The target is a pyrroline-5-carboxylate reductase catalytic N-terminal domain-containing protein from Chloroflexota.

Target sequence: MSSKSLVGFIGGTGPEGLGLGLRFALSNIKVIIGSRTIENAERAVSHIKSKVPNGYISGGLNWEVAEKCDPVFIAVPYQAQRSTLEELKDRLANKNVISVVAPLKFENGIAMSEAVPAGSAALEAAHILNKSMVSAGFHNISARDLLDPNAIIDSDVIVFSDNDECKSITMGLAKLLNGVRAIDGGGLINAKYAEDLTALLLNINKTYKAHSAIRITGIEV

Starting minibinder sequence: SEKEIKEFKEFLEELSEEREELADGGDEDDLEDLYDKLLLFFMKVMDFSKDVDGDAEKREVDDMLDELEILLMILMFEMSDSDEDEEESDEDKE

In silico complex, binder last:
């Protein structure tokens, strides 16, 4: 990605969105972290700005991200996805959109995957954003590792898309994460497996007191 | 230090109690304020963890970070669920 790329995050104030934004900014990519209010966006960015003193990372409104950025990450909680994307879909037309959304819910501190009528959060996003190119990935990277600029990330990122260019852009961004391999996961229909794995890994982390990840063995990339 | 870890545990307990008090439909502004406090605290504990010596202290700090990550995810869900549980009427055109 050139220094003229402008990567944006809709709903990017969570640890994962901030972590990805930090890593891209460290790779000399301009980043806008979006939120519903400028106050929340700026406060979230202020927590990481010292870790990337020479980088371009700023806060903005979600509609500004949708208008100004390409590619655009969707990082809202699943429960906010439909309303957010319906509002922004015209601004996202003809853009590369990357879903990092997992349909999580919590009962008694136990993470679970919520059933999605469309089959996955990514498929729901693609249905709503019918004039955008949609990919999915980054579901299973530890936010804790992302937010440490010196950490080498021991994880694969599996990327799913029905659009070759969007898939290529998404895999290129994944490769900027030190230690990460980008793996072609096929069409967007397969994104459900990575989304559901997010809940599984959270429960494994709880059992083993760890921040686990996955590696696909037996392949060369 | 042990003193800092004890202070962090006490603060985490305070924030967890605040979340429980807000769980039954707390004001959106109160939820957002709690979220910012949790995020700031999470970042502070992360930075602290890099200087922790000793296996027992590292485990205590990792446990706090694990709990903070879950609390942040739960709170993001609660803030989003509160917004998305509004009636399906045109009155809610926001």
């Amino acid at each position: 990605m050139s220094s003229k790329s402008l990567v944006g995050f809709i709903g990017g104030t969570g640890p994962e969105g901030l972590g990805l934004g930090l890593r891209f900014a460290l790779s000399n990519i301009k980043v806008i972290i979006g939120s519903r209010t400028i106050e929340n966006a700026e406060r979230a960015v202020s927590h990481i700005k010292s870790k990337v003193p020479n980088g371009y990372i700023s806060g903005g409104l979600n509609w500004e991200v949708a208008e100004k950025c390409d590619p655009v990450f969707i990082a809202v909680p699943y429960q906010a996805q439909r309303s957010t994307l319906e509002e922004l879909k015209d601004r996202l037309a003809n853009k590369n959109v990357i879903s990092v959304v997992a349909p999580l819910k919590f009962e008694n501190g136990i993470a679970m995957s919520e059933a999605v009528p469309a089959g996955s959060a990514a498929l729901e996003a693609a249905h709503i954003l019918n004039k955008s190119m949609v990919s999915a990935g980054f579901h299973n990277i530890s936010a804790r590792d992302l937010l440490d600029p010196n950490a080498i990330i021991d994880s694969d990122v599996i990327v799913f898309s029905d659009n070759d260019e969007c898939k290529s852009i998404t895999m290129g961004l994944a490769k900027l994460l030190n230690g990460v391999r980008a793996i072609d996961g096929g069409g967007l229909i397969n994104a459900k497996y990575a989304e559901d794995l997010t809940a599984l890994l959270l429960n494994i982390n709880k059992t083993y007191k760890a921040h686990s990840a996955i590696r696909i063995t037996g392949i060369e990339v | 230090s042990e003193k800092e870890i004890k202070e962090f545990k006490e603060f985490l307990e305070e924030l967890s109690e605040e979340r429980e008090e807000l769980a039954d439909g707390g004001d959106e502004d109160d939820l957002e304020d709690l979220y910012d406090k949790l995020l700031l605290f999470f970042m502070k504990v992360m930075d602290f963890s890099k200087d922790v010596d000793g296996d027992a202290e590292k485990r205590e700090v990792d446990d706090m970070l694990d709990e903070l990550e879950i609390l942040l995810m739960i709170l993001m869900f609660e803030m989003s669920d509160s917004d998305e549980d509004e009636e399906e009427s045109d009155e809610d055109k926001e």

All structures and effects on binding described here are computed predictions, not laboratory measurements.

## Variant 1: L72F

What does L72F, an aromatic ring in place of a leucine in the binder's third helix, do to the starting design?

Result: The variant is expected to be a weaker binder. Phe72 rests against the target's Pro15 just as Leu72 does, while elsewhere the binder's Asp63 loses its salt bridge to the target's Lys209. The ring finds no new partner and may be too bulky for this spot. The starting design remains the current lead.

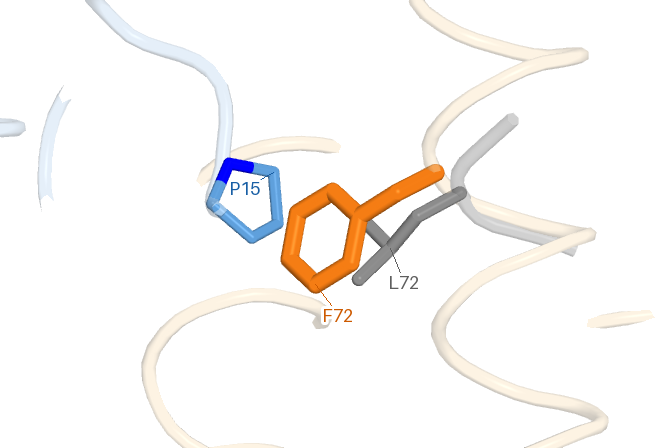
L72F beside the target's Pro15, with the old side chain in gray, the new one in orange and target residues in blue. The close-ups each come from a single predicted structure, whose polar contacts are dashed; the description keeps to bonds found in a majority of the models.

## Variant 2: D83E

How does the binder respond to D83E, which lengthens an acidic side chain in helix 3?

Result: Predicted binding is essentially unchanged. Asp83 forms a salt bridge with the target's Arg36, whereas Glu83 has no lasting partner. The binder's Asp63 and Ile70 also lose their contacts with the target's Lys209 and Phe106, respectively. The bridge from position 83 appears dispensable, and Asp83 stays.

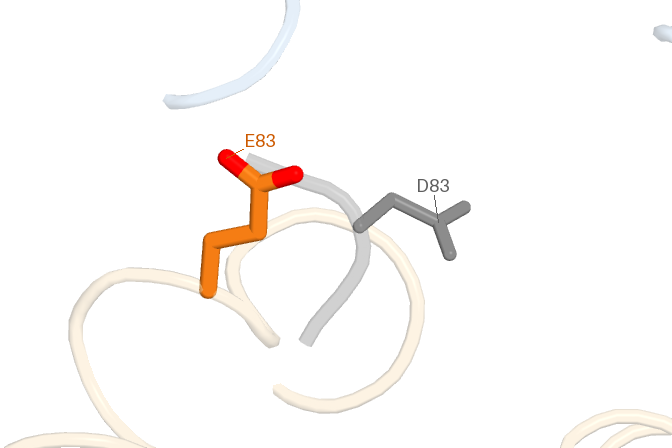
D83E, with the old binder overlaid on the new pose and no target residue near enough to draw.

## Variant 3: L65W

What happens when L65W places the largest aromatic side chain in helix 3?

Result: This mutation is predicted to impair binding severely. Leu65 lies against the target's Arg144, but with Trp65 the binder cannot be placed reliably on the target. A plausible reading is that the space beside Arg144 fits a leucine but not a rigid double ring. Leu65 is retained.

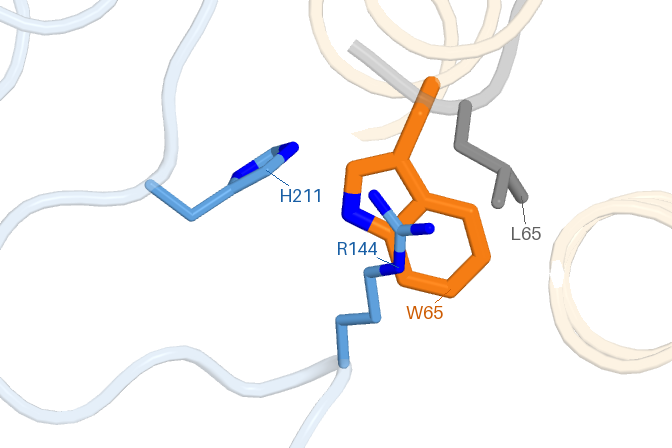
L65W with the target's Arg144 and His211.

## Variant 4: E28D

Does E28D, which shortens an acidic side chain in helix 2, make a difference?

Result: The variant is expected to bind about as well as the current lead. Glu28 pairs with the target's Arg36, and the shorter Asp28 makes no consistent contact. The bridge from the binder's Asp63 to the target's Lys209 also disappears. Exposed salt bridges often contribute little because water competes for both charges, which may apply here. Glu28 stays.

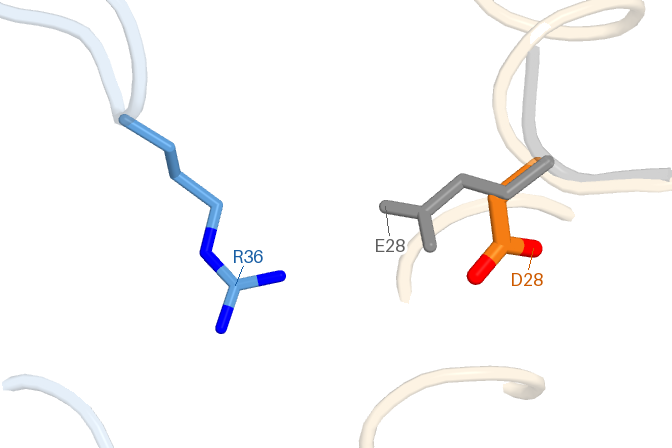
E28D with the target's Arg36.

## Variant 5: E69K

What follows from E69K, a switch from negative to positive charge in helix 3?

Result: A much weaker binder is expected. Glu69 forms a salt bridge with the target's Arg144, and the Lys69 variant has no dependable bound arrangement. The lysine probably replaces attraction to that arginine with repulsion, although without a trustworthy structure this is only an inference. The current lead keeps Glu69.

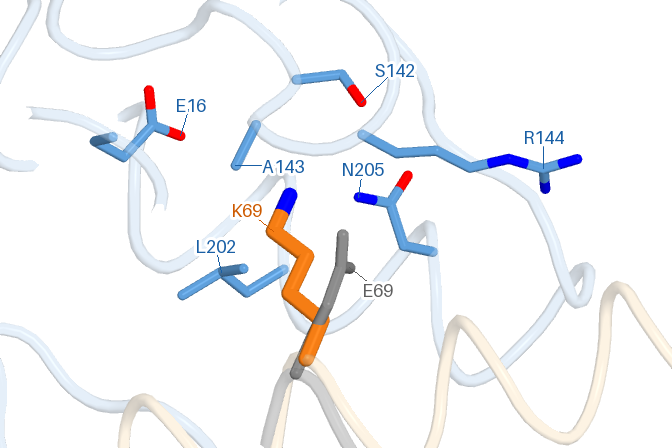
E69K among the target's Glu16, Ser142, Ala143, Arg144, Leu202 and Asn205.

## Variant 6: M46I

How does the design fare with M46I, which trades a flexible methionine in helix 2 for a branched isoleucine?

Result: The mutation is predicted to improve binding greatly. Met46 sits against the target's Arg144 and Leu147, while Ile46 meets Arg144 and Asp148. The binder's Phe42 gains contact with the target's Ala143, and its Lys50 is no longer close to the like-charged Lys51 of the target.

Other shifts look less helpful. The binder's Leu39 leaves the target's Leu18, its Glu69 approaches the target's negative Glu16, and its Asp63 touches the target's Lys209 without a salt bridge. The shorter, stiffer isoleucine may let the helix settle more snugly, though the contacts do not fully explain so large a gain. This variant becomes the current lead.

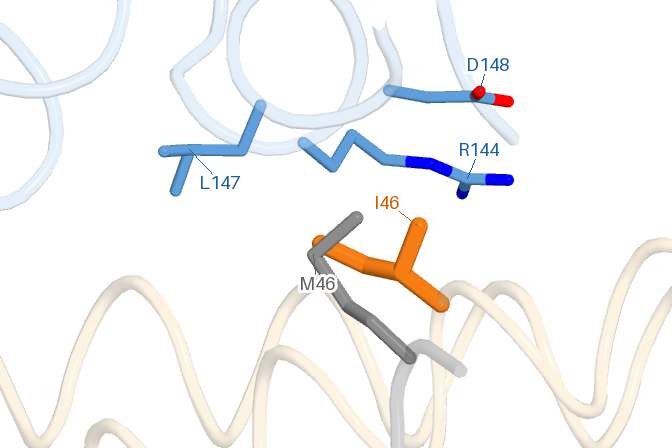
M46I with the target's Arg144, Leu147 and Asp148.

## Variant 7: I74A

With Ile46 in place, what is the effect of I74A, which trims a helix 3 side chain to a methyl group?

Result: Binding is predicted to be sharply impaired. Ile74 packs against the target's Phe106, and Ala74 has no persistent contact. Among other shifts, the binder's Asp83 loses its bridge to the target's Arg36. Gains elsewhere, including a bridge from the binder's Asp66 to the target's Arg144, do not compensate. Nonpolar cover for the Phe106 ring seems important, and Ile74 is kept.

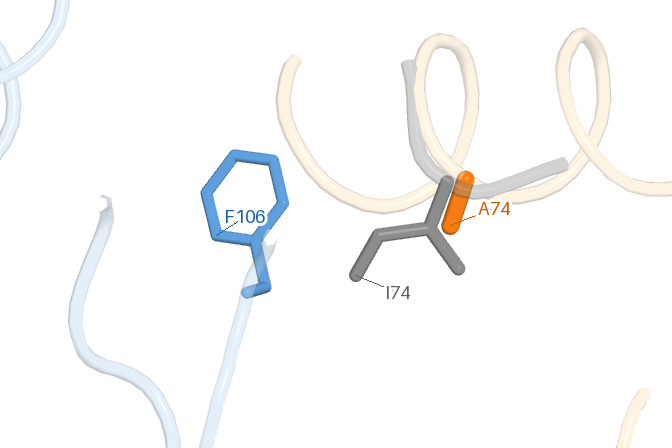
I74A with the target's Phe106.

## Variant 8: D62V

What comes of D62V, which replaces an acid in helix 3 with a small nonpolar residue?

Result: No real change in binding is predicted. Asp62 bridges to the target's Arg144 and touches its Ala210; Val62 keeps only the Ala210 contact. The binder's Asp63 regains its salt bridge with the target's Lys209, which may offset the loss. Evidently not every acid near Arg144 is needed in the model. The mutation is not carried forward.

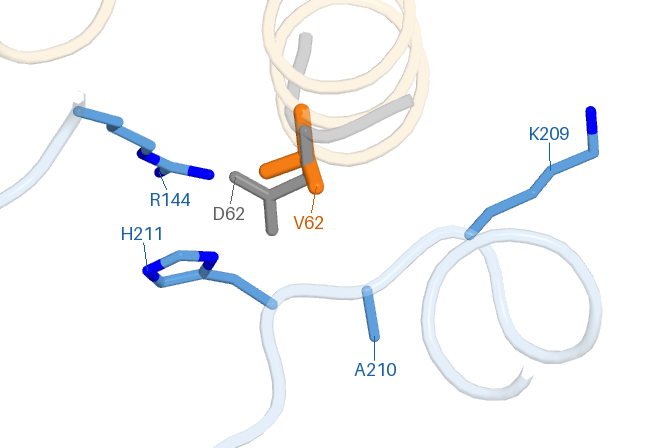
D62V with the target's Arg144, Lys209, Ala210 and His211.

## Variant 9: D63K

How does D63K, a charge reversal at the next position along helix 3, compare with the current lead?

Result: It is expected to be neither a stronger nor a weaker binder. Asp63 leans on the target's Lys209, while Lys63 has no stable contact with the target. The flexible lysine can presumably turn toward solvent, and the lost contact seems to be worth little. Asp63 remains.

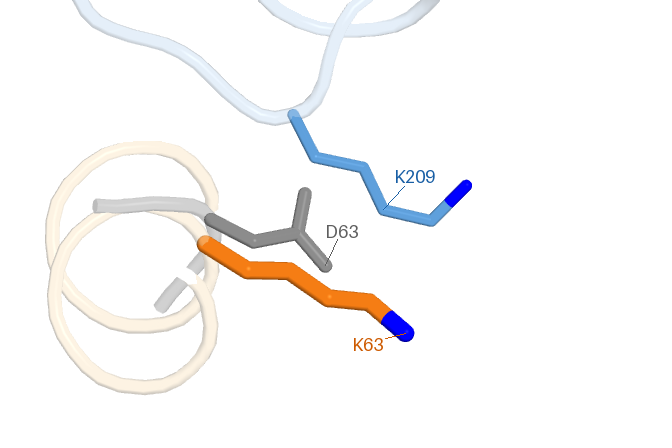
D63K with the target's Lys209.

## Variant 10: F42D

What does F42D do by exchanging an aromatic ring in helix 2 for a short acid?

Result: The variant is expected to be a far weaker binder. Phe42 nestles against the target's Ala143, Arg144 and Leu147, and with Asp42 no credible complex emerges. An aspartate might seem a natural partner for the arginine, but it probably leaves a cavity and brings a charge against nonpolar surface. Phe42 is retained.

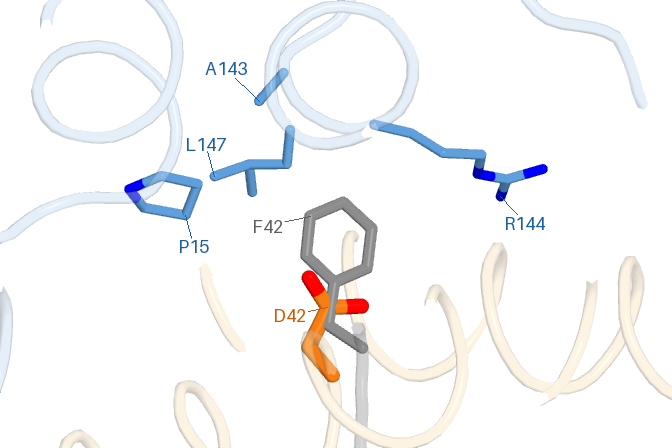
F42D with the target's Pro15, Ala143, Arg144 and Leu147.

## Variant 11: E84L

Does E84L, a change from acidic to nonpolar in helix 3, alter the prediction?

Result: Expected binding stays about level. Glu84 hydrogen-bonds to the target's Ser83, whereas Leu84 finds no regular partner. That bond likely adds little, and the leucine offers no packing in return. The current lead is unchanged.

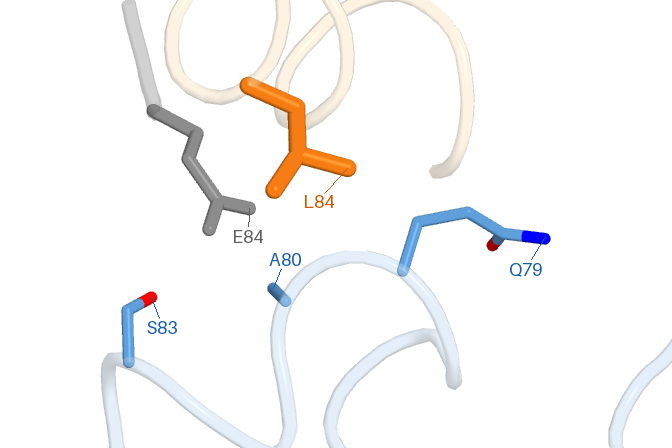
E84L with the target's Gln79, Ala80 and Ser83.

## Variant 12: L39I

What happens when L39I moves the branch point of a nonpolar side chain in helix 2?

Result: The predicted effect on binding is negligible. Leu39 contacts the target's His47, and Ile39 reaches both His47 and Pro15. The binder's Met43 also picks up the target's Leu147, and its Asp63 bridges to the target's Lys209. These additions bring no clear benefit, suggesting that either isomer fills the space adequately. Leu39 stays.

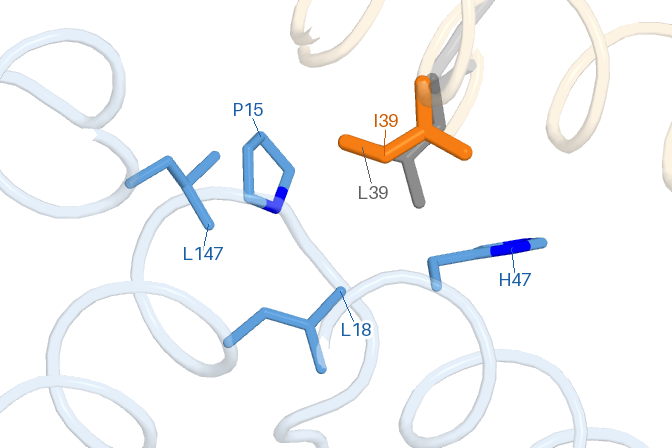
L39I with the target's Pro15, Leu18, His47 and Leu147.

## Variant 13: F77I

How does F77I, a branched aliphatic residue in place of a ring in helix 3, affect the design?

Result: This variant is expected to be a stronger binder. Phe77 lies against the target's Gln79 and hydrogen-bonds to it through the backbone. Ile77 gives up that bond but keeps the packing and also reaches the target's Phe106. Elsewhere, the binder's Met43 gains contact with the target's Leu147.

Better cover of Phe106 is a likely cause, in keeping with the predicted cost of I74A. The current lead now carries M46I/F77I.

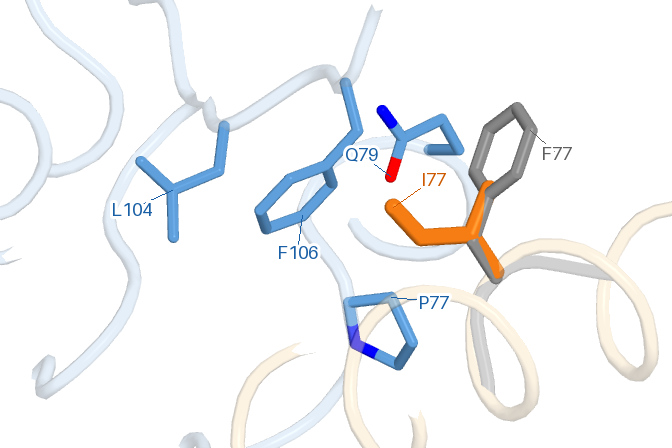
F77I with the target's Pro77, Gln79, Leu104 and Phe106.

## Variant 14: M43I

What is the outcome of M43I, another methionine-to-isoleucine exchange in helix 2?

Result: Binding is predicted to hold roughly steady. Met43 spans the target's His47, Ile48 and Leu147, while the shorter Ile43 touches only His47. Neighbors appear to make up the difference: the binder's Leu39 gains the target's Leu18 and Ala44, and its Phe42 gains the target's Pro15. The binder's Glu69 also moves clear of the target's Glu16. Met43 is kept.

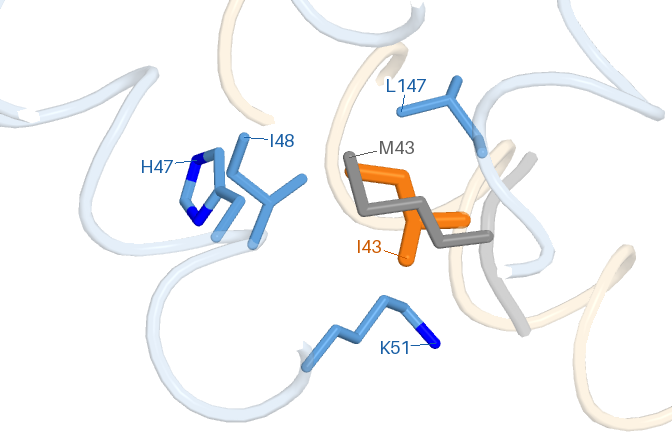
M43I with the target's His47, Ile48, Lys51 and Leu147.

## Variant 15: D63N

What does D63N do by removing a charge in helix 3 while preserving the side chain's shape?

Result: The variant is expected to bind much like the current lead. Asp63 rests on the target's Lys209, which Asn63 only grazes. Together with D63K, this suggests that charge at this position matters little. The mutation is not adopted.

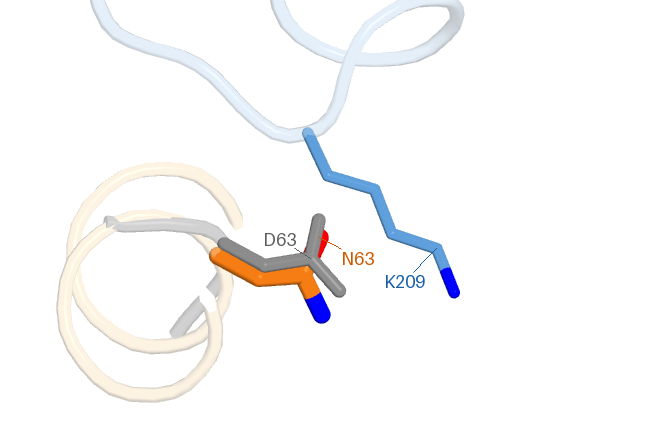
D63N with the target's Lys209.

## The final design

The best design overall is M46I/F77I, which is predicted to be a much stronger binder than the starting design and has a confidently modelled interface.

Final sequence: SEKEIKEFKEFLEELSEEREELADGGDEDDLEDLYDKLLLFFMKVIDFSKDVDGDAEKREVDDMLDELEILLMILMIEMSDSDEDEEESDEDKE

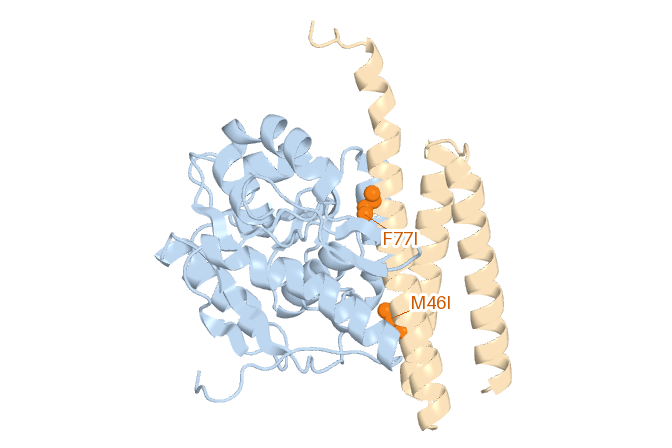
The whole final complex, with the target in pale blue, the binder in pale orange and the M46I/F77I side chains as orange spheres.

## What the target wants

The predictions favor well-fitted nonpolar side chains at two patches. Around the target's Ala143, Arg144 and Leu147, they favor phenylalanine over aspartate at binder position 42, isoleucine over methionine at 46, and leucine over tryptophan at 65. At the target's Phe106, they favor isoleucine at binder positions 74 and 77. The binder's Ile70 and Met73 also cover that ring but were not varied.

Among the charged positions tested, binder position 69 is the most sensitive, with glutamate strongly preferred to lysine. In the final model it hydrogen-bonds to the backbone of the target's Ala143 instead of bridging to Arg144, so its role may go beyond charge pairing. Binder positions 28, 62, 63, 83 and 84 tolerate the individual changes tried, as do 39 and 43, which accept isoleucine against the target's His47.

The predictions argue against larger rings at binder positions 65 and 72, a positive charge at 69, a short acid at 42, and trimming position 74 to alanine.